Side-chain swaps in a minibinder against acylphosphatase

The target is acylphosphatase from Microbacteriaceae.

Target sequence: MRFVRVIVRGRVQGVGFRWFARSMAQEHDVSGWVRNRPDGSVEAELCGTADAVDAVLAALRRGPAGAHVRTVESEDATGTPSAGFEIRPTD

Starting binder sequence: DEEEERKAYAAMDRLLDKANRLVKKEFRKKYKGLKNEKEARKVVRKLVKKYGKKALKELRKVDPKGRLEKEFLKYVKDMPEYVFSSVKKEFEQ

The predicted pose of the binder on its target:
Amino acid sequence: MRFVRVIVRGRVQGVGFRWFARSMAQEHDVSGWVRNRPDGSVEAELCGTADAVDAVLAALRRGPAGAHVRTVESEDATGTPSAGFEIRPTD
Amino acid sequence: DEEEERKAYAAMDRLLDKANRLVKKEFRKKYKGLKNEKEARKVVRKLVKKYGKKALKELRKVDPKGRLEKEFLKYVKDMPEYVFSSVKKEFEQ
């Protein structure tokens, strides 16, 4: 099982990115959450098998059609995994 | 047209967030204290249908070619379980 913290930068807010991320996480049985950050980035936590987390990371690098993803940074994290995948409000 | 598509995605993002907030707000206001899980899910599905329909009507104004409609409806279809998971935490506390 992998638990990662992710920061996505680019033109990634206001383009449906959070709902896209939830859809991809649900498709791959990845738990965690996603939110917009005040600095314009999208932050997520992903928890699942290594293959599932890698699949979601690949999807985030593509992004939805309305997004332009510049970078996806990930690092191993620790904590209590959420049940399911949440979209956390920041607005 | 790239600008039209960008505007449609921005609208979809706002409309999904708004629908989610309105469903939760009405559930918490009118159905506070409902603890039967089966009935709560039924109410949440009804509320998502109500606010999802309103959101779709608004989306169609900025996405007349229907380019995002399939994606939007997928997110609305998934929304009841997402909303219920959020409000269920209040039952368990």
């Amino acid at each position: 099982m992998r638990f990662v913290r992710v920061i996505v930068r680019g033109r990634v807010q206001g383009v449906g990115f959070r709902w896209f991320a939830r859809s991809m996480a649900q498709e791959h049985d990845v738990s965690g959450w996603v939110r917009n950050r005040p600095d314009g980035s999208v932050e997520a936590e992903l928890c699942g098998t290594a293959d599932a987390v890698d699949a979601v990371l690949a999807a985030l690098r593509r992004g939805p059609a309305g997004a332009h993803v510049r970078t996806v940074e990930s690092e191993d994290a620790t904590g209590t995994p959420s049940a399911g995948f949440e979209i956390r409000p920041t607005d | 047209d790239e600008e039209e598509e960008r505007k449609a995605y921005a609208a979809m993002d706002r409309l999904l967030d708004k629908a989610n907030r309105l469903v939760k707000k009405e559930f918490r206001k009118k159905y506070k204290g409902l603890k039967n899980e089966k009935e709560a899910r039924k109410v949440v599905r009804k509320l998502v249908k109500k606010y999802g329909k309103k959101a779709l009507k608004e989306l169609r104004k900025v996405d007349p070619k229907g380019r995002l409609e399939k994606e939007f409806l997928k997110y609305v279809k998934d929304m009841p379980e997402y909303v219920f998971s959020s409000v269920k935490k209040e039952f368990e506390q």

Every structure and outcome here is a computed prediction, and none is measured.

1. Binder Leu16, in helix 1, rests against target Trp19. How does Leu16Gln alter the interaction? Prediction: It is diminished, so the starting design remains the parent sequence, the best so far and the basis for the next swap. The variant has no reliable placement on the target. A polar amide probably suits the indole ring less well than leucine does.

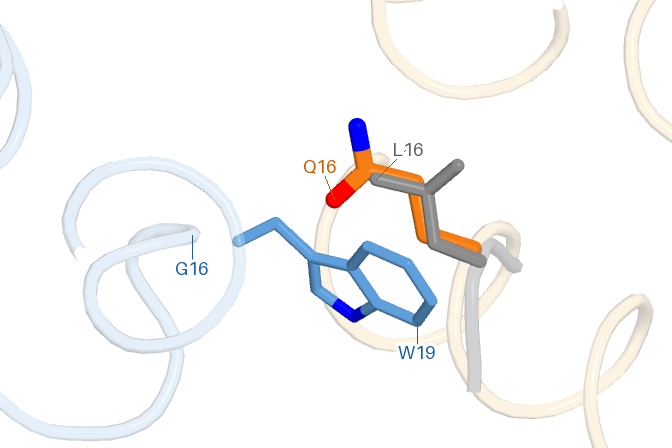
Leu16Gln is overlaid on the parent's pose, with the old side chain gray, the new one orange, and target Gly16 and Trp19 blue. Here and below, any dashes link polar atoms that lie close in one sampled model; some don't hold up in repeat predictions, and the text doesn't count them.

2. Binder Asp78, in helix 3, only grazes target Arg22 and Gln26. Does Asp78Glu weaken binding? Prediction: No, it strengthens it greatly, and the swap joins the parent sequence. Glu78 forms a salt bridge with target Arg22, and both hydrogen-bonds to and lies against target Ser23. The extra methylene apparently brings the same negative charge within reach of these partners.

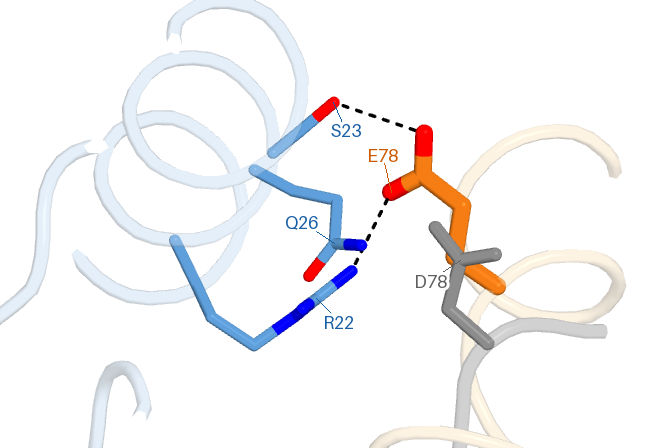
Asp78Glu is shown with target Arg22, Ser23 and Gln26.

3. Binder Tyr75, in helix 3, lies against target Trp19, Phe20 and Ser23. True or false: Tyr75Val strengthens binding? Prediction: False; binding gets much weaker, and Tyr75 stays. No dependable bound arrangement emerges. Valine is probably too short to cover this largely aromatic patch, and its branching is less favorable in a helix.

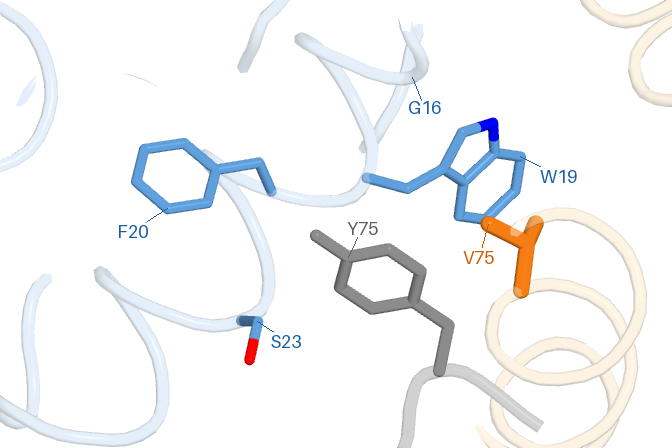
Tyr75Val is shown with target Trp19, Phe20 and Ser23.

4. Binder Arg6, in helix 1, sits near another positive charge, target Arg11. Should I expect Arg6Tyr to boost binding? Prediction: No, expect a steep decline, so Arg6 is kept. The binder adopts a different pose, with Tyr6 touching target Ala65 and hydrogen-bonding to its backbone. The rearrangement may cost more than relieving the repulsion gains.

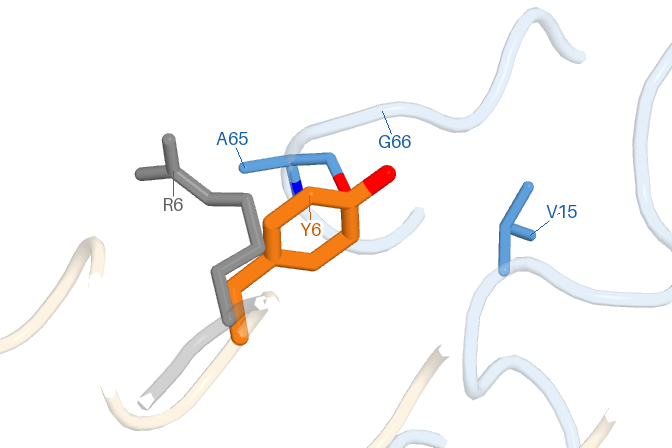
Arg6Tyr appears near target Val15, Ala65 and Gly66, with the parent overlaid on the new pose.

5. Binder Asp17, in helix 1, makes a salt bridge with target Arg18 and a hydrogen bond to target Trp19. In which direction does Asp17Val push binding? Prediction: Sharply downward, and the swap is dropped. The binder cannot be placed with confidence. Valine's side chain can make neither polar interaction, which likely explains the loss.

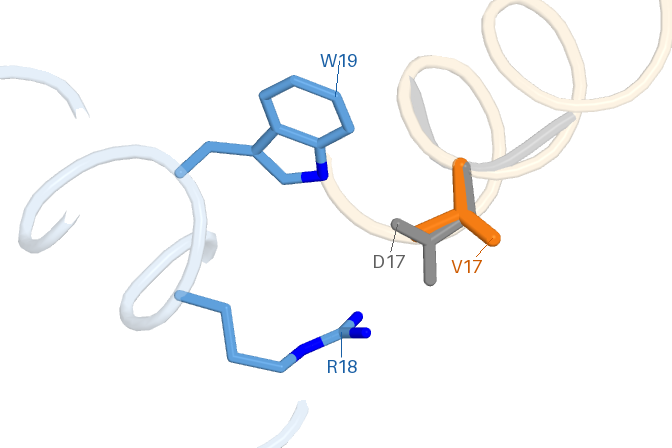
Asp17Val is overlaid on the parent's pose beside target Arg18 and Trp19.

6. Binder Asn20, in helix 1, leans on target Trp19. How does Asn20Gly alter the interaction? Prediction: It is greatly diminished, and Asn20 stays. Gly20 makes no lasting contact, and binder Asp17 loses its hydrogen bond to target Trp19. Asparagine may help hold the ring in place for that bond, and glycine may also loosen the helix.

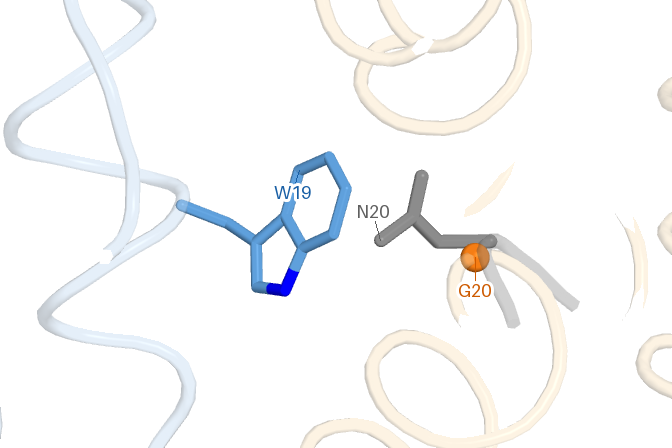
Asn20Gly is shown with target Trp19.

7. Binder Glu71, in helix 3, just brushes target Pro64. Does Glu71Arg weaken binding? Prediction: Yes, it does, and the parent sequence is unchanged. Arg71 lies against target Ala65 and hydrogen-bonds to its backbone. These added contacts do not explain the decline.

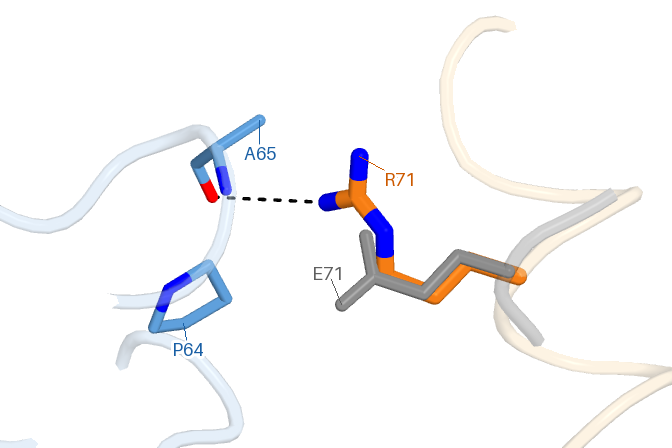
Glu71Arg is shown with target Pro64 and Ala65.

8. Binder Arg6 still lies near target Arg11. True or false: Arg6Trp strengthens binding? Prediction: False; binding gets weaker, and Arg6 is retained. Trp6 meets target Trp19, Phe20 and Pro64 in a different pose. As with tyrosine, an aromatic ring here seems to draw the binder into a less favorable arrangement.

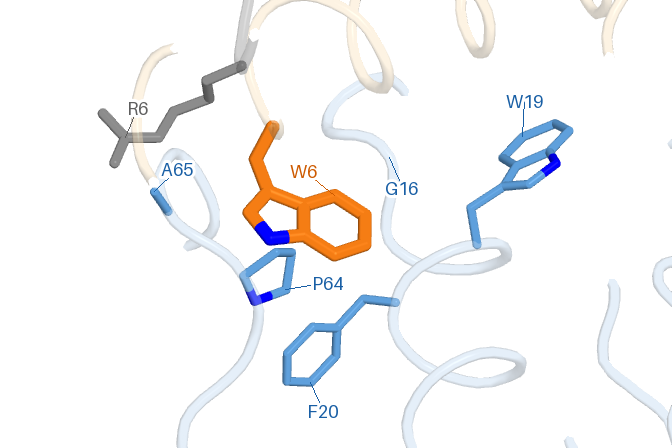
Arg6Trp appears near target Trp19, Phe20 and Pro64, with the parent overlaid on the new pose.

9. Binder Asp13, in helix 1, nestles against the target loop at Gly14 and Gly16, hydrogen-bonds to the Gly16 backbone and forms a salt bridge with target Arg18. Should I expect Asp13Asn to boost binding? Prediction: No, expect a large decline, so Asp13 stays. Asn13 makes only a hydrogen bond to target Arg18. The two side chains are similar in size, which suggests that the charged carboxylate anchors this spot.

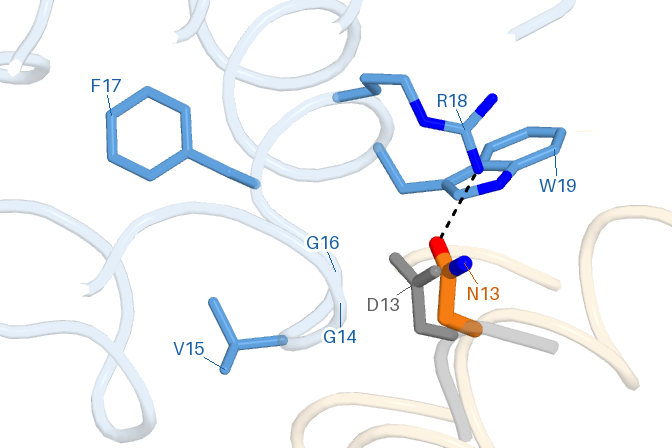
Asp13Asn is shown with the target stretch from Gly14 to Trp19.

10. Binder Tyr9, in helix 1, contacts target Val15, Ala65 and Gly66. In which direction does Tyr9Phe push binding? Prediction: Upward, and Phe9 joins Glu78 in the parent sequence. The ring still touches target Ala65 and Gly66. Elsewhere, binder Lys89 gains a hydrogen bond to the backbone of target Ala83, while binder Tyr82 stops packing against target Ile87. Position 9 faces residues without polar side chains, so shedding the hydroxyl plausibly helps.

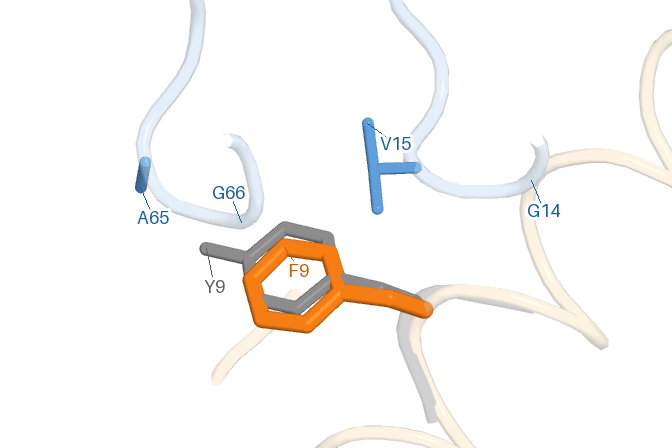
Tyr9Phe is shown with target Val15, Ala65 and Gly66.

11. Binder Lys74, in helix 3, hydrogen-bonds to target Ser23. How does Lys74Glu alter the interaction? Prediction: It is greatly diminished, and Lys74 stays. Glu74 scarcely reaches target Arg22. Binder Asp17 loses its bond to target Trp19, and binder Tyr75 loses contact with target Phe20 and Ser23. Removing the long, positive side chain may unsettle how helix 3 sits on the target.

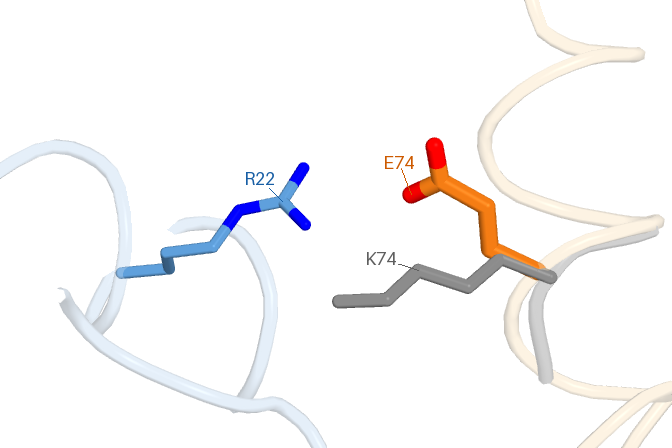
Lys74Glu appears near target Arg22, with the parent overlaid on the new pose.

12. Binder Tyr82, in helix 3, rests on target Trp19 and Arg22 and hydrogen-bonds to the backbone of target Ile87. Does Tyr82Phe weaken binding? Prediction: Yes, severely, and the swap is dropped. Phe82 keeps the ring contacts but lacks the backbone bond, and binder Lys89 loses its bond to target Ala83. Unlike the hydroxyl at position 9, this one appears to fasten its helix to the target.

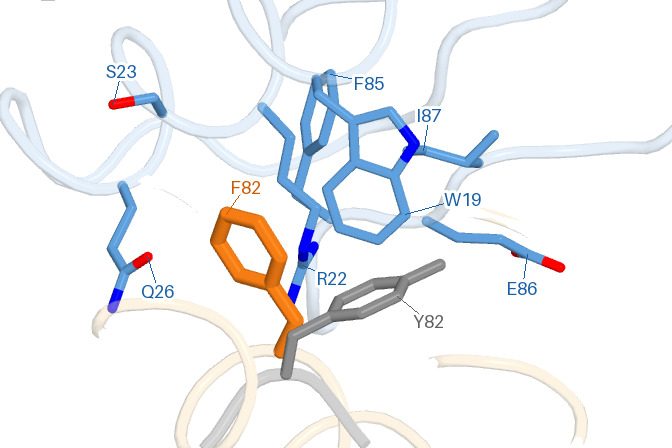
Tyr82Phe is shown with target Trp19, Arg22 and Ile87.

13. Binder Asn20 sits against target Trp19. True or false: Asn20Leu strengthens binding? Prediction: False; binding gets much weaker, and Asn20 is kept. Leu20 still touches the ring, and binder Arg6 and Tyr82 gain packing against target Arg11 and Ile87, respectively. However, binder Tyr75 and Glu78 stop packing against target Ser23, and binder Asp17 loses its bond to target Trp19. Glycine costs that same bond in step 6, suggesting that asparagine supports it.

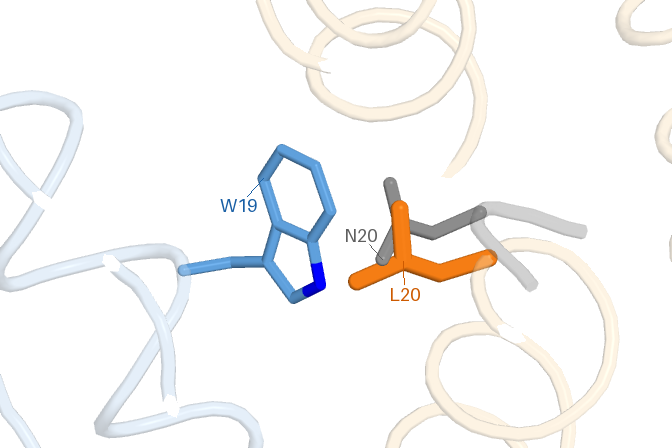
Asn20Leu is shown with target Trp19.

14. Binder Leu16 contacts target Trp19. Should I expect Leu16Trp to boost binding? Prediction: No, expect a steep decline, so Leu16 stays. The pose shifts, and Trp16 spreads over target Arg18, Trp19, Ile87, Arg88 and Pro89. Binder Arg6 now meets target Ala65, and binder Met12 and Asp13 meet target Trp19. Meanwhile, binder Phe9 leaves target Ala65 and Gly66, and binder Asp17 loses its bond to target Trp19. The bulky ring probably gains its contacts at the expense of better ones.

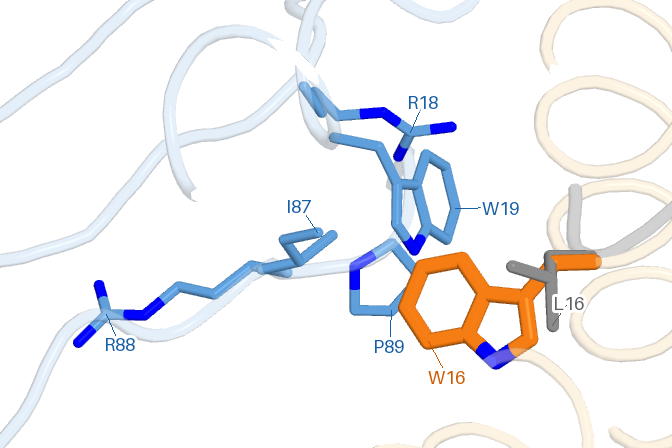
Leu16Trp appears near target Arg18, Trp19 and Ile87 through Pro89, with the parent overlaid on the new pose.

15. Binder Tyr82 spans target Trp19, Arg22 and the Ile87 backbone. In which direction does Tyr82Ser push binding? Prediction: Far downward, and Tyr82 is retained. The binder sits differently, with Ser82 against target Pro89. Together with step 12, this suggests that the position needs both a hydroxyl and a ring to carry it to the target backbone.

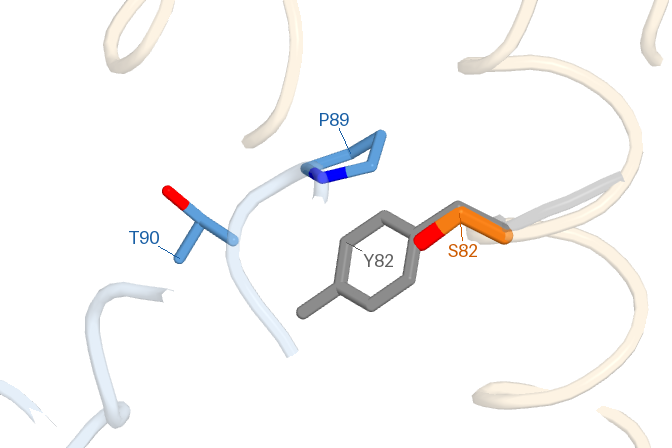
Tyr82Ser appears near target Pro89 and Thr90, with the parent overlaid on the new pose.

16. Binder Phe9 lies against target Ala65 and Gly66. How does Phe9Leu alter the interaction? Prediction: It is enhanced, and Leu9 enters the parent sequence. Leucine contacts target Val15 and Gly66. A smaller, nonpolar side chain may fit between these loops more easily than either aromatic ring.

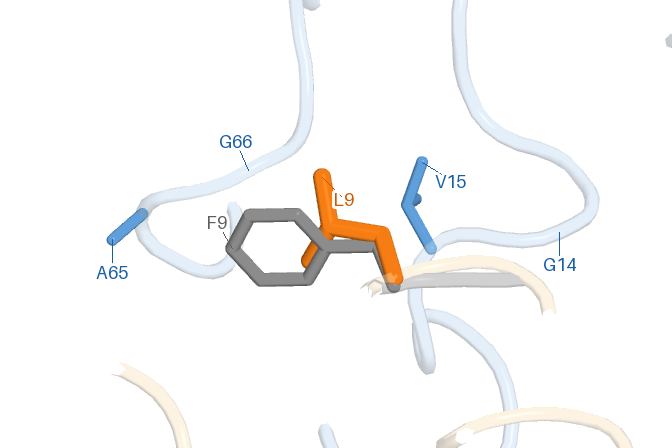
Phe9Leu is shown with target Val15, Ala65 and Gly66.

17. In this parent sequence, binder Lys74 only skims target Ser23, Met24 and Glu27. Does Lys74Asn weaken binding? Prediction: Yes, greatly, and Lys74 stays. No trustworthy pose emerges. Such faint contacts hardly explain the loss, although attraction between lysine and target Glu27 would fit both this result and step 11.

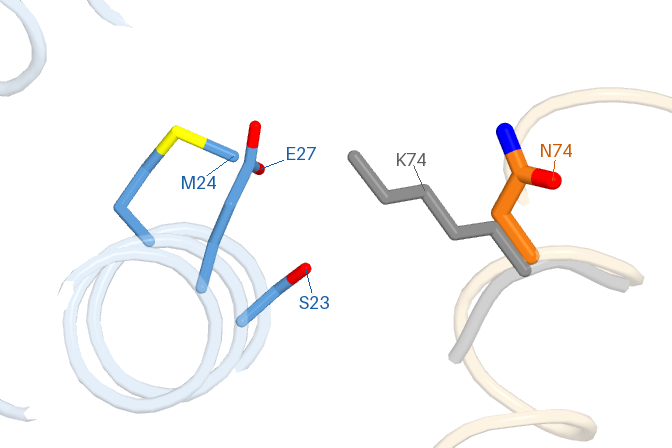
Lys74Asn is overlaid on the parent's pose beside target Ser23, Met24 and Glu27.

The best design in the series carries Tyr9Leu + Asp78Glu. It is predicted to bind far better than the start, with a confidently modelled interface.

Final binder sequence: DEEEERKALAAMDRLLDKANRLVKKEFRKKYKGLKNEKEARKVVRKLVKKYGKKALKELRKVDPKGRLEKEFLKYVKEMPEYVFSSVKKEFEQ

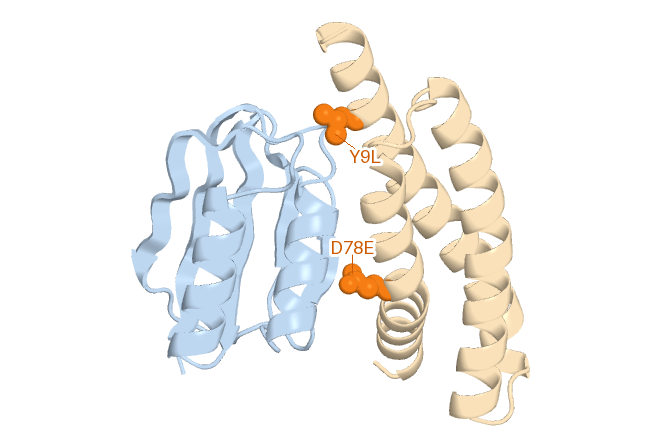
The final complex shows the target in pale blue and the binder in pale orange, with the Tyr9Leu + Asp78Glu side chains as orange spheres.

The predictions favor a binder that surrounds target Trp19, using Leu16, Asp17 and Asn20 from helix 1 and Tyr75, Met79 and Tyr82 from helix 3. They also favor acidic side chains opposite the target's helical arginines: binder Asp13 and Asp17 for Arg18, and the longer Glu78 for Arg22.

Among the binder variants tried, positions 9 and 16 do best with medium-sized, nonpolar leucine, and position 20 with asparagine's small amide. Position 75 prefers a broad ring, position 82 a ring with a hydroxyl, and position 74 a long, positive lysine.

The predictions argue against neutralizing binder Asp13 or Asp17, trimming Tyr75 or Tyr82, or placing arginine at position 71. They also disfavor large aromatics at positions 6 and 16, which make new contacts but move the binder out of its preferred pose.